User: How can a binder grip a surface where oily side chains, which favor burial, lie among charged ones that favor water? My target is the antitoxin HigA from Rhodobacterales, possibly a single domain of it, and the binder is a nanobody.

Target: MSLLEKPMHPGEVLKELYLDPLELGAIAFARRLGVPRTRIERLIKGTTGITPDTALRLARVFNTTPAYWVNLQTNYDMSVAAKEIDVSNIEPLIAA

Starting nanobody: QVQLVESGGGMVQPGGSLRLSCAASGFTFFDSKDSWVRRAPGKGPEWVSYIYSLTGNTIYADSVKGRFTISRDNAKNTLYLQMNSLKPEDTALYYCARQVIVNYLARYYWGQGTQVTVSS

The two are predicted to dock like this:
Amino acid sequence: MSLLEKPMHPGEVLKELYLDPLELGAIAFARRLGVPRTRIERLIKGTTGITPDTALRLARVFNTTPAYWVNLQTNYDMSVAAKEIDVSNIEPLIAA
Amino acid sequence: QVQLVESGGGMVQPGGSLRLSCAASGFTFFDSKDSWVRRAPGKGPEWVSYIYSLTGNTIYADSVKGRFTISRDNAKNTLYLQMNSLKPEDTALYYCARQVIVNYLARYYWGQGTQVTVSS
């Protein structure tokens, strides 16, 4: 069995799992959130991340916790960093 | 362990029907976008159908509208594709795919595929 696993940027989550099924475009959604259209466009493209301000607004409109959105961003960032940053040459100060 | 396993493929004559299943395991109750994708011999992947768990909306490629029906049984955590009025051009390896959040990390998942062959 082959399992192909690829992390999704939180902006892709917003577009693919929320906006598309609700048939909402970036302009209408940005107006609903009270933010500039470009903030939503950049987020959907994956060129910017979810800030705390954006997380609070998303949580309000989708009736989630703000932590839901912050965790998506944090876990995505960690998945990318873990592939790019090698820490194997750092000696632990605390024994396992 | 997260898994998607397709089944239900086989050989069938033109005009026949098949029902494909995609059993999902290792997922909890999350919103997802579930898809069927096919790859015909010598061709790249072609999206066949989507279903959104958030709204239940379904979307179909023009080539299959009216003949194929995507559905989802949440109790069995299983995605289906009912394929009616099959044509030789429907011959392909059919994959299920899921875009879903697990432990606050959103990921794509794919199965290994099930072969559908439509010939006389």

Expert: It has to cover nonpolar surface without stranding charges, here across both helices and loops. All the structures and binding outcomes are computational estimates, and none has been measured. Numbering runs sequentially along each chain, with no antibody scheme. Each mutant is built from and compared with the reference, the best design so far.

User: What do K33->H and Q99->R do together?

Expert: K33 in CDR1 forms a salt bridge with target E16, and Q99 in CDR3 rests against target M8. The mutant is predicted to bind far more weakly, with no reliable pose. Losing the charge pair or crowding in arginine could be responsible, but the two cannot be separated.

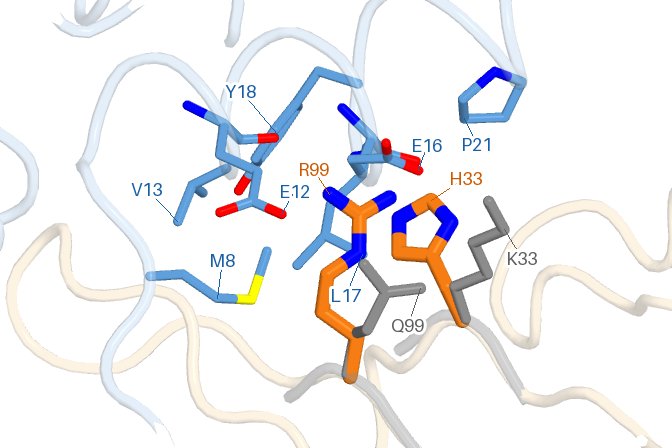
K33->H and Q99->R overlaid on the reference pose near target M8, E16 and L17, with old side chains gray, new ones orange and target residues blue. In every panel, a dashed line is a polar contact in that particular model; the text follows the consensus of the predictions, so the two can differ.

User: What about I101->L?

Expert: I101 in CDR3 sits against a hydrophobic cluster of target L17, Y68 and L72. The predicted loss is large, and the binder cannot be placed with confidence. Leucine matches isoleucine in size, so the position of the branch probably matters.

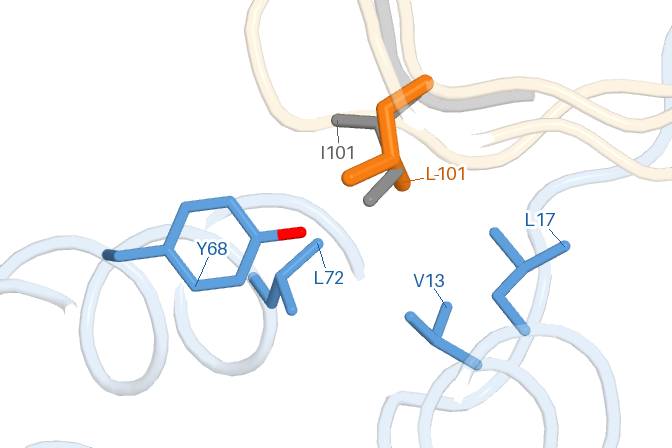
I101->L among target V13, L17, Y68 and L72.

User: And I101->F?

Expert: This replaces the same isoleucine, against target L17, Y68 and L72, with an aromatic ring. It is predicted to weaken binding greatly, leaving the pose uncertain. Taken with leucine, this suggests that the cluster needs a particular shape as well as hydrophobicity.

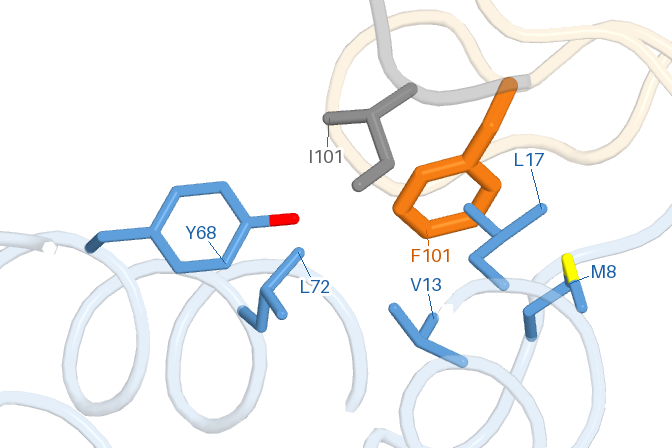
I101->F beside target M8, L17, Y68 and L72.

User: How does L105->I with R107->L fare?

Expert: In CDR3, L105 touches target N75, while R107 lies along target E5 and K6 and pairs with the charge of E5. Predicted binding is much weaker, and no dependable complex emerges. The missing positive charge, the altered branching or both may explain it.

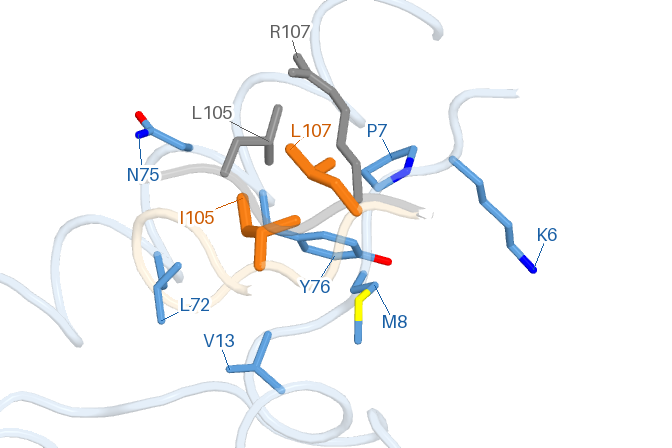
L105->I and R107->L overlaid on the reference pose near target K6, P7, M8 and N75.

User: What happens with Y108->R and Y109->I?

Expert: Y108 in CDR3 contacts target K6, M8 and E12, hydrogen bonding to E12 and, backbone to backbone, to K6. Y109 leans on target L3 and E5. The pair is predicted to strengthen binding, so this mutant becomes the reference.

R108 forms salt bridges with target E12 and E16, while I109 only grazes target L3 and E5. Binder Q3 loses contact with target M1, and R107 with target K6. Arginine plausibly suits its acidic neighbors, but neither mutation can be credited alone.

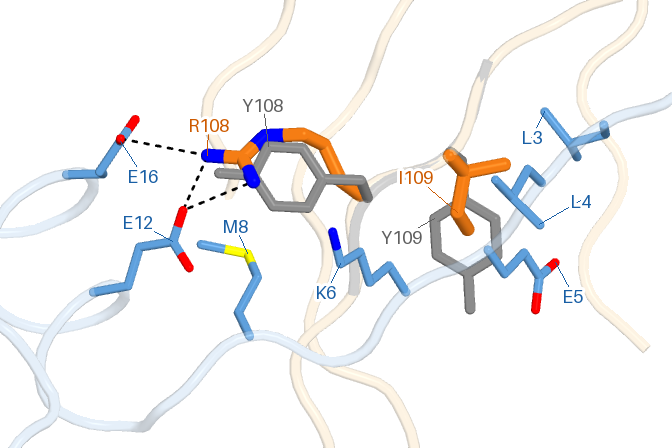
Y108->R and Y109->I with target L3, E5, K6, E12 and E16.

User: What does Y52->L do?

Expert: Y52 in CDR2 lies against target P21. The mutation brings a large predicted loss and no trustworthy pose. Aromatic rings often stack well on proline, and leucine may be unable to replace that flat face.

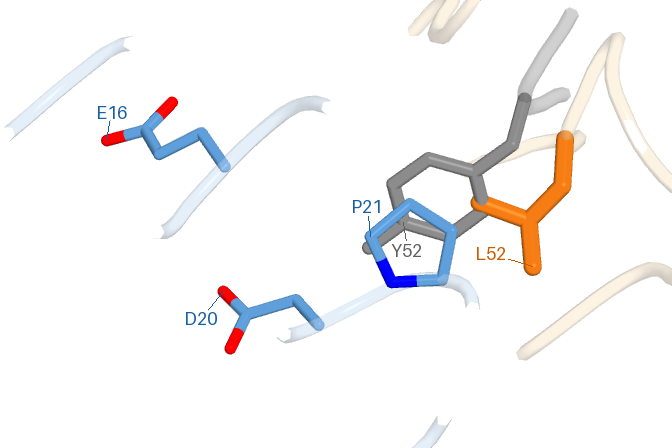
Y52->L near target E16, D20 and P21.

User: And N103->L?

Expert: N103 in CDR3 hydrogen bonds through its backbone to target N75. The mutant is predicted to bind more weakly. Leucine keeps that bond, so the contacts do not explain the loss.

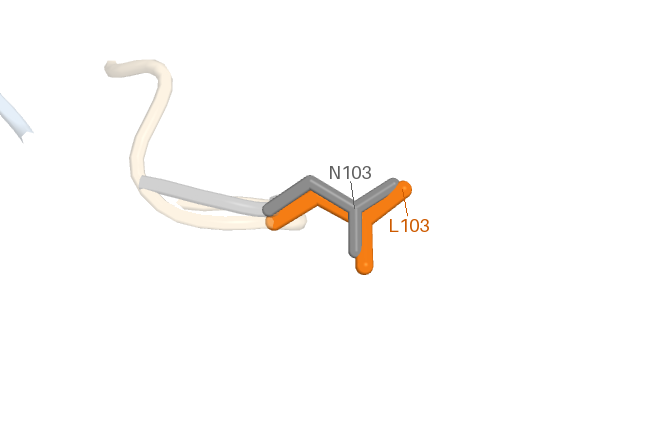
N103->L, with no target residue near enough to be drawn.

User: How about L54->G?

Expert: L54 in CDR2 nestles against target Y18, P21 and L22. Removing its side chain is predicted to weaken binding sharply, and the binder's placement becomes unclear. Glycine probably leaves this nonpolar patch uncovered and may also loosen the loop.

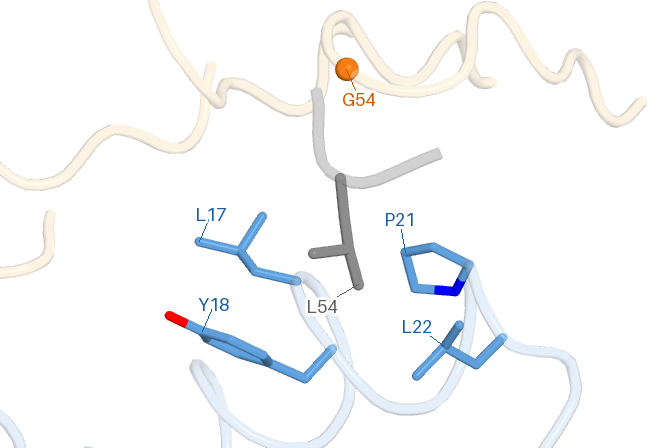
L54->G beside target L17, Y18, P21 and L22.

User: What comes of combining S32->D and Y104->N?

Expert: S32 in CDR1 scarcely reaches target L17. Y104 in CDR3 meets target Y68 and N71, and its backbone bonds to target N75. A large predicted loss follows, without a reliable pose. Losing the ring or placing a charge near leucine could each be costly, and this mutant cannot distinguish them.

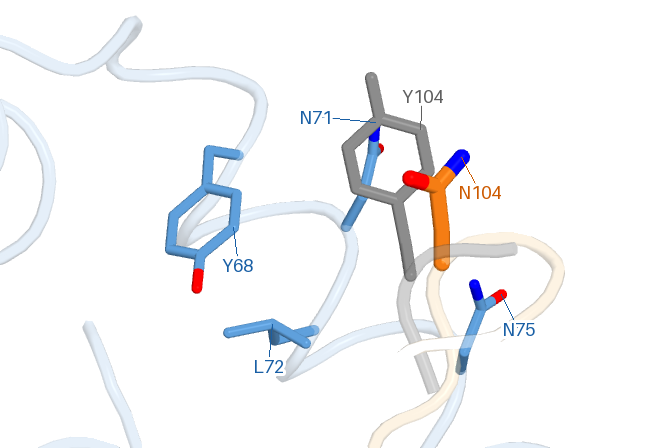
Y104->N with target Y68, N71, L72 and N75.

User: What about D31->I?

Expert: D31 in CDR1 makes only glancing contact with target L17 and Y18. The mutant is predicted to bind more tightly and becomes the reference. I31 settles against both residues, probably because a nonpolar side chain can cover them without the cost of stripping water from a charge.

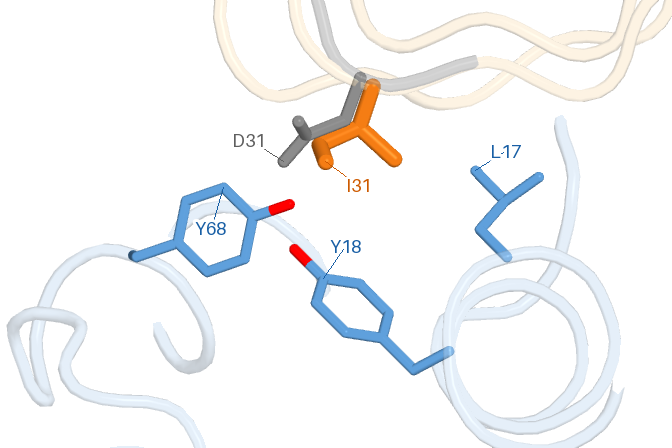
D31->I near target L17, Y18 and Y68.

User: How does R108->F compare?

Expert: In the current reference, R108 touches target M8, forms a salt bridge with target E12 and shares a backbone hydrogen bond with target K6. Predicted binding is essentially unchanged, so arginine stays.

F108 keeps the backbone bond and lies against target K6 and M8. The salt bridge goes, as does a hydrogen bond from binder Q99 to target E16. Ring packing may offset those losses, which suggests that a charge at 108 is optional.

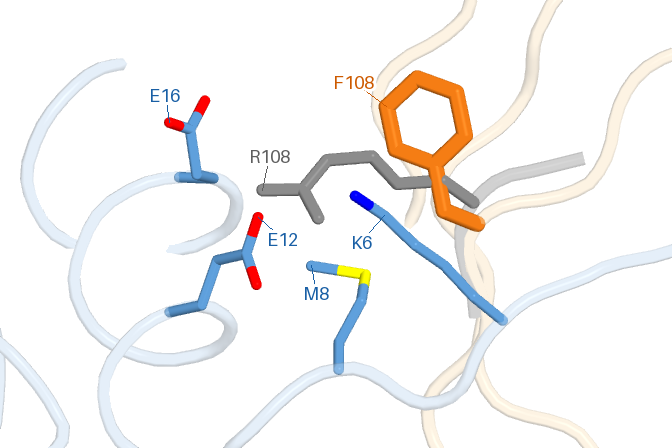
R108->F among target K6, M8, E12 and E16.

User: And Q99->L?

Expert: Q99 contacts target M8 and makes that hydrogen bond to target E16. The result is a predicted gain, and the mutant is carried forward as the reference.

L99 fits against target M8, E16 and L17. Elsewhere, L105 picks up target P7, and R107 gains contact with target L4 and a bond to the target E5 backbone. Y104 loses its backbone bond to target N75, while A106 and R108 stop packing against target M8. Filling a largely nonpolar space appears to be worth more than glutamine's hydrogen bond.

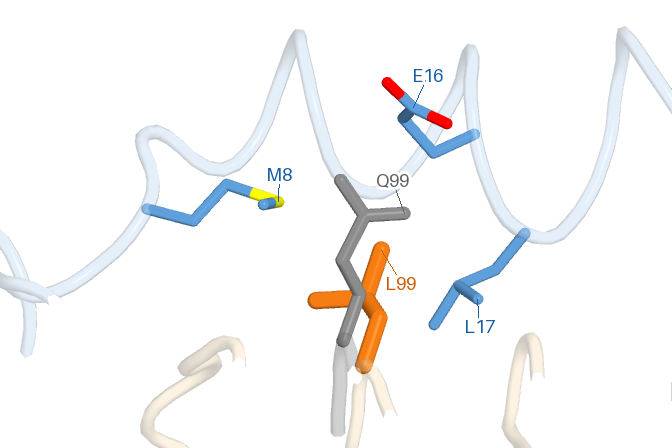
Q99->L beside target M8, E16 and L17.

User: What does N57->W do?

Expert: N57 in CDR2 hydrogen bonds to the backbone of target P21. Tryptophan is predicted to weaken binding. It rests on target P21 and E23 but lacks that bond, and several CDR3 contacts come and go. The small polar side chain may suit this exposed backbone better than a bulky ring does.

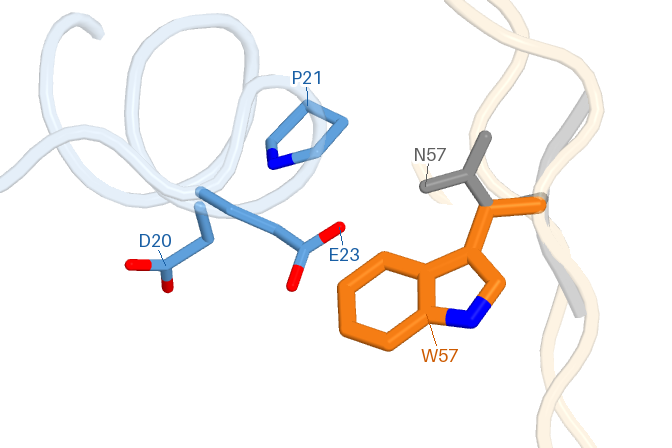
N57->W near target D20, P21 and E23.

User: How about I31->L?

Expert: I31 covers target L17 and Y18. The mutant is predicted to bind about as tightly, and the reference keeps isoleucine. L31 covers the same pair, although I101 loses contact with target Y68. Position 31 seems to tolerate either branching pattern, unlike position 101.

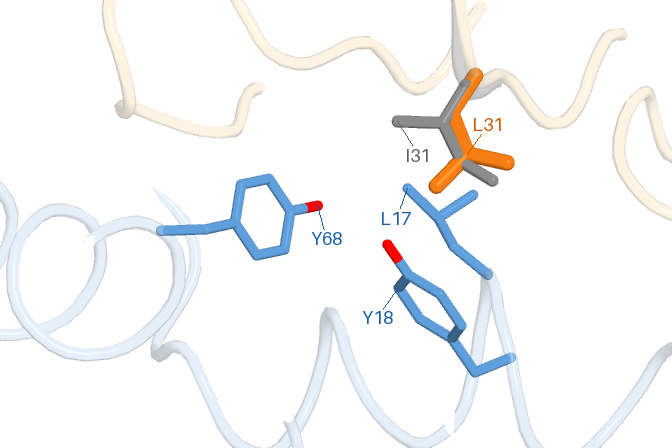
I31->L with target L17, Y18 and Y68.

User: What happens with N103->E?

Expert: N103 still reaches target N75 through its backbone. Glutamate gives a predicted loss. The bond survives, as it does with leucine, so again the contacts offer no explanation. Asparagine might support the loop's shape better than either replacement.

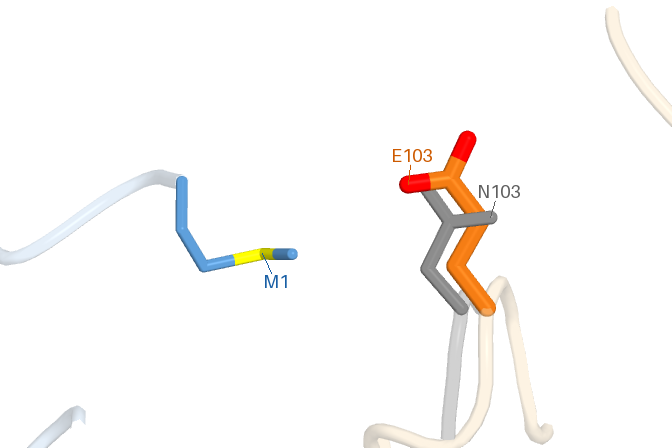
N103->E near target M1.

User: And Y104->T?

Expert: Y104 now lies against target Y68 and N71. The mutant is predicted to bind far more weakly. T104 keeps target N71 and adds hydrogen bonds to target N75, but both it and I101 lose target Y68. Among other shifts, A106 loses its backbone bond to target M8. The ring probably supplies packing that small polar residues cannot replace, which also fits the double mutant containing Y104->N.

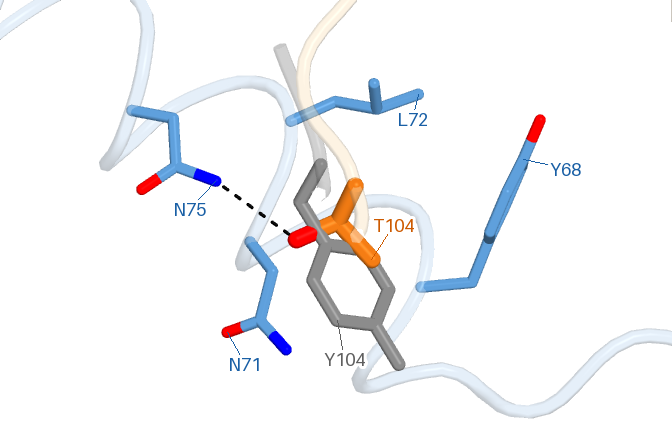
Y104->T beside target Y68, N71, L72 and N75.

User: What does I31->P do?

Expert: I31 rests on target L17 and Y18, and replacing it with proline is predicted to weaken binding. P31 still touches both. Some CDR3 contacts return, but Y52 loses target D20, R107 loses target P7, and R108 loses a backbone bond to target E5. Proline's constrained backbone may disturb CDR1 and shift how the binder sits.

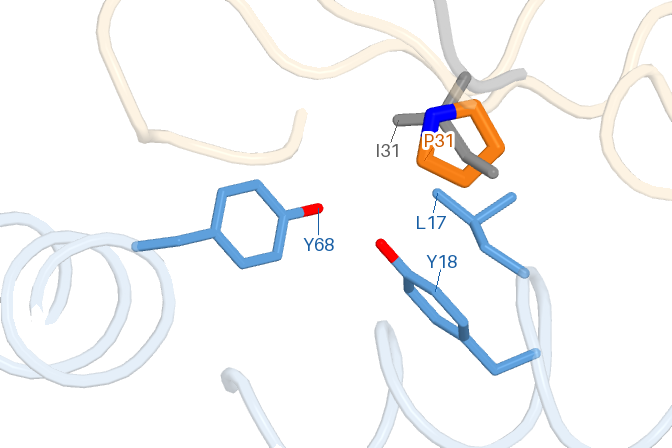
I31->P near target L17, Y18 and Y68.

User: Which design ranks best overall?

Expert: The reference carrying D31->I, Q99->L, Y108->R and Y109->I. It is predicted to bind far more tightly than the start, and its interface is modelled with confidence.

Its sequence: QVQLVESGGGMVQPGGSLRLSCAASGFTFFISKDSWVRRAPGKGPEWVSYIYSLTGNTIYADSVKGRFTISRDNAKNTLYLQMNSLKPEDTALYYCARLVIVNYLARRIWGQGTQVTVSS

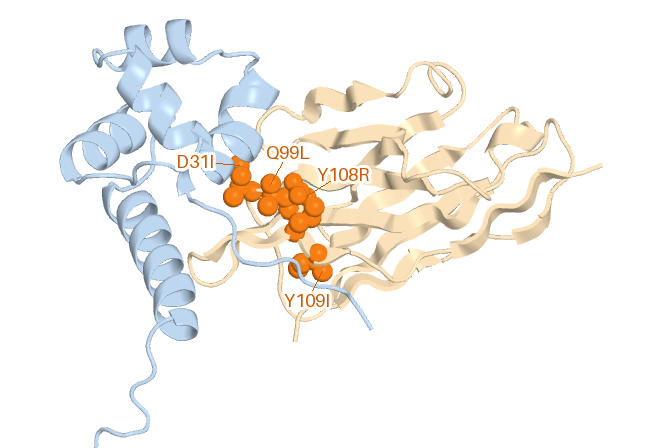
The whole final complex, with the target pale blue, the binder pale orange and side chains that differ from the start as orange spheres.

User: So what does this target want from a binder?

Expert: The predictions favor well-fitted nonpolar side chains over the target's hydrophobic surface. That means isoleucine or leucine at binder position 31 for target L17 and Y18, leucine at 99 for target M8 and L17, and specifically isoleucine at 101 for target L17, Y68 and L72. Binder L54 covers target Y18, P21 and L22, while the rings of Y52 and Y104 meet target P21 and Y68, respectively.

Around this core, they favor keeping binder N57 for the target P21 backbone, and N103 for less obvious reasons. K33 pairs with target E16 and R107 lies along the target's N-terminal loop, though neither is varied alone. Binder A106, R108 and W110 hold that loop through backbone hydrogen bonds, and position 108 accepts arginine or phenylalanine.

The predictions argue against reshaping I101, shrinking Y52, L54 or Y104, and placing aspartate or proline at 31, tryptophan at 57, or leucine or glutamate at 103. Added hydrophobicity appears to help where it faces nonpolar target surface and matches its shape.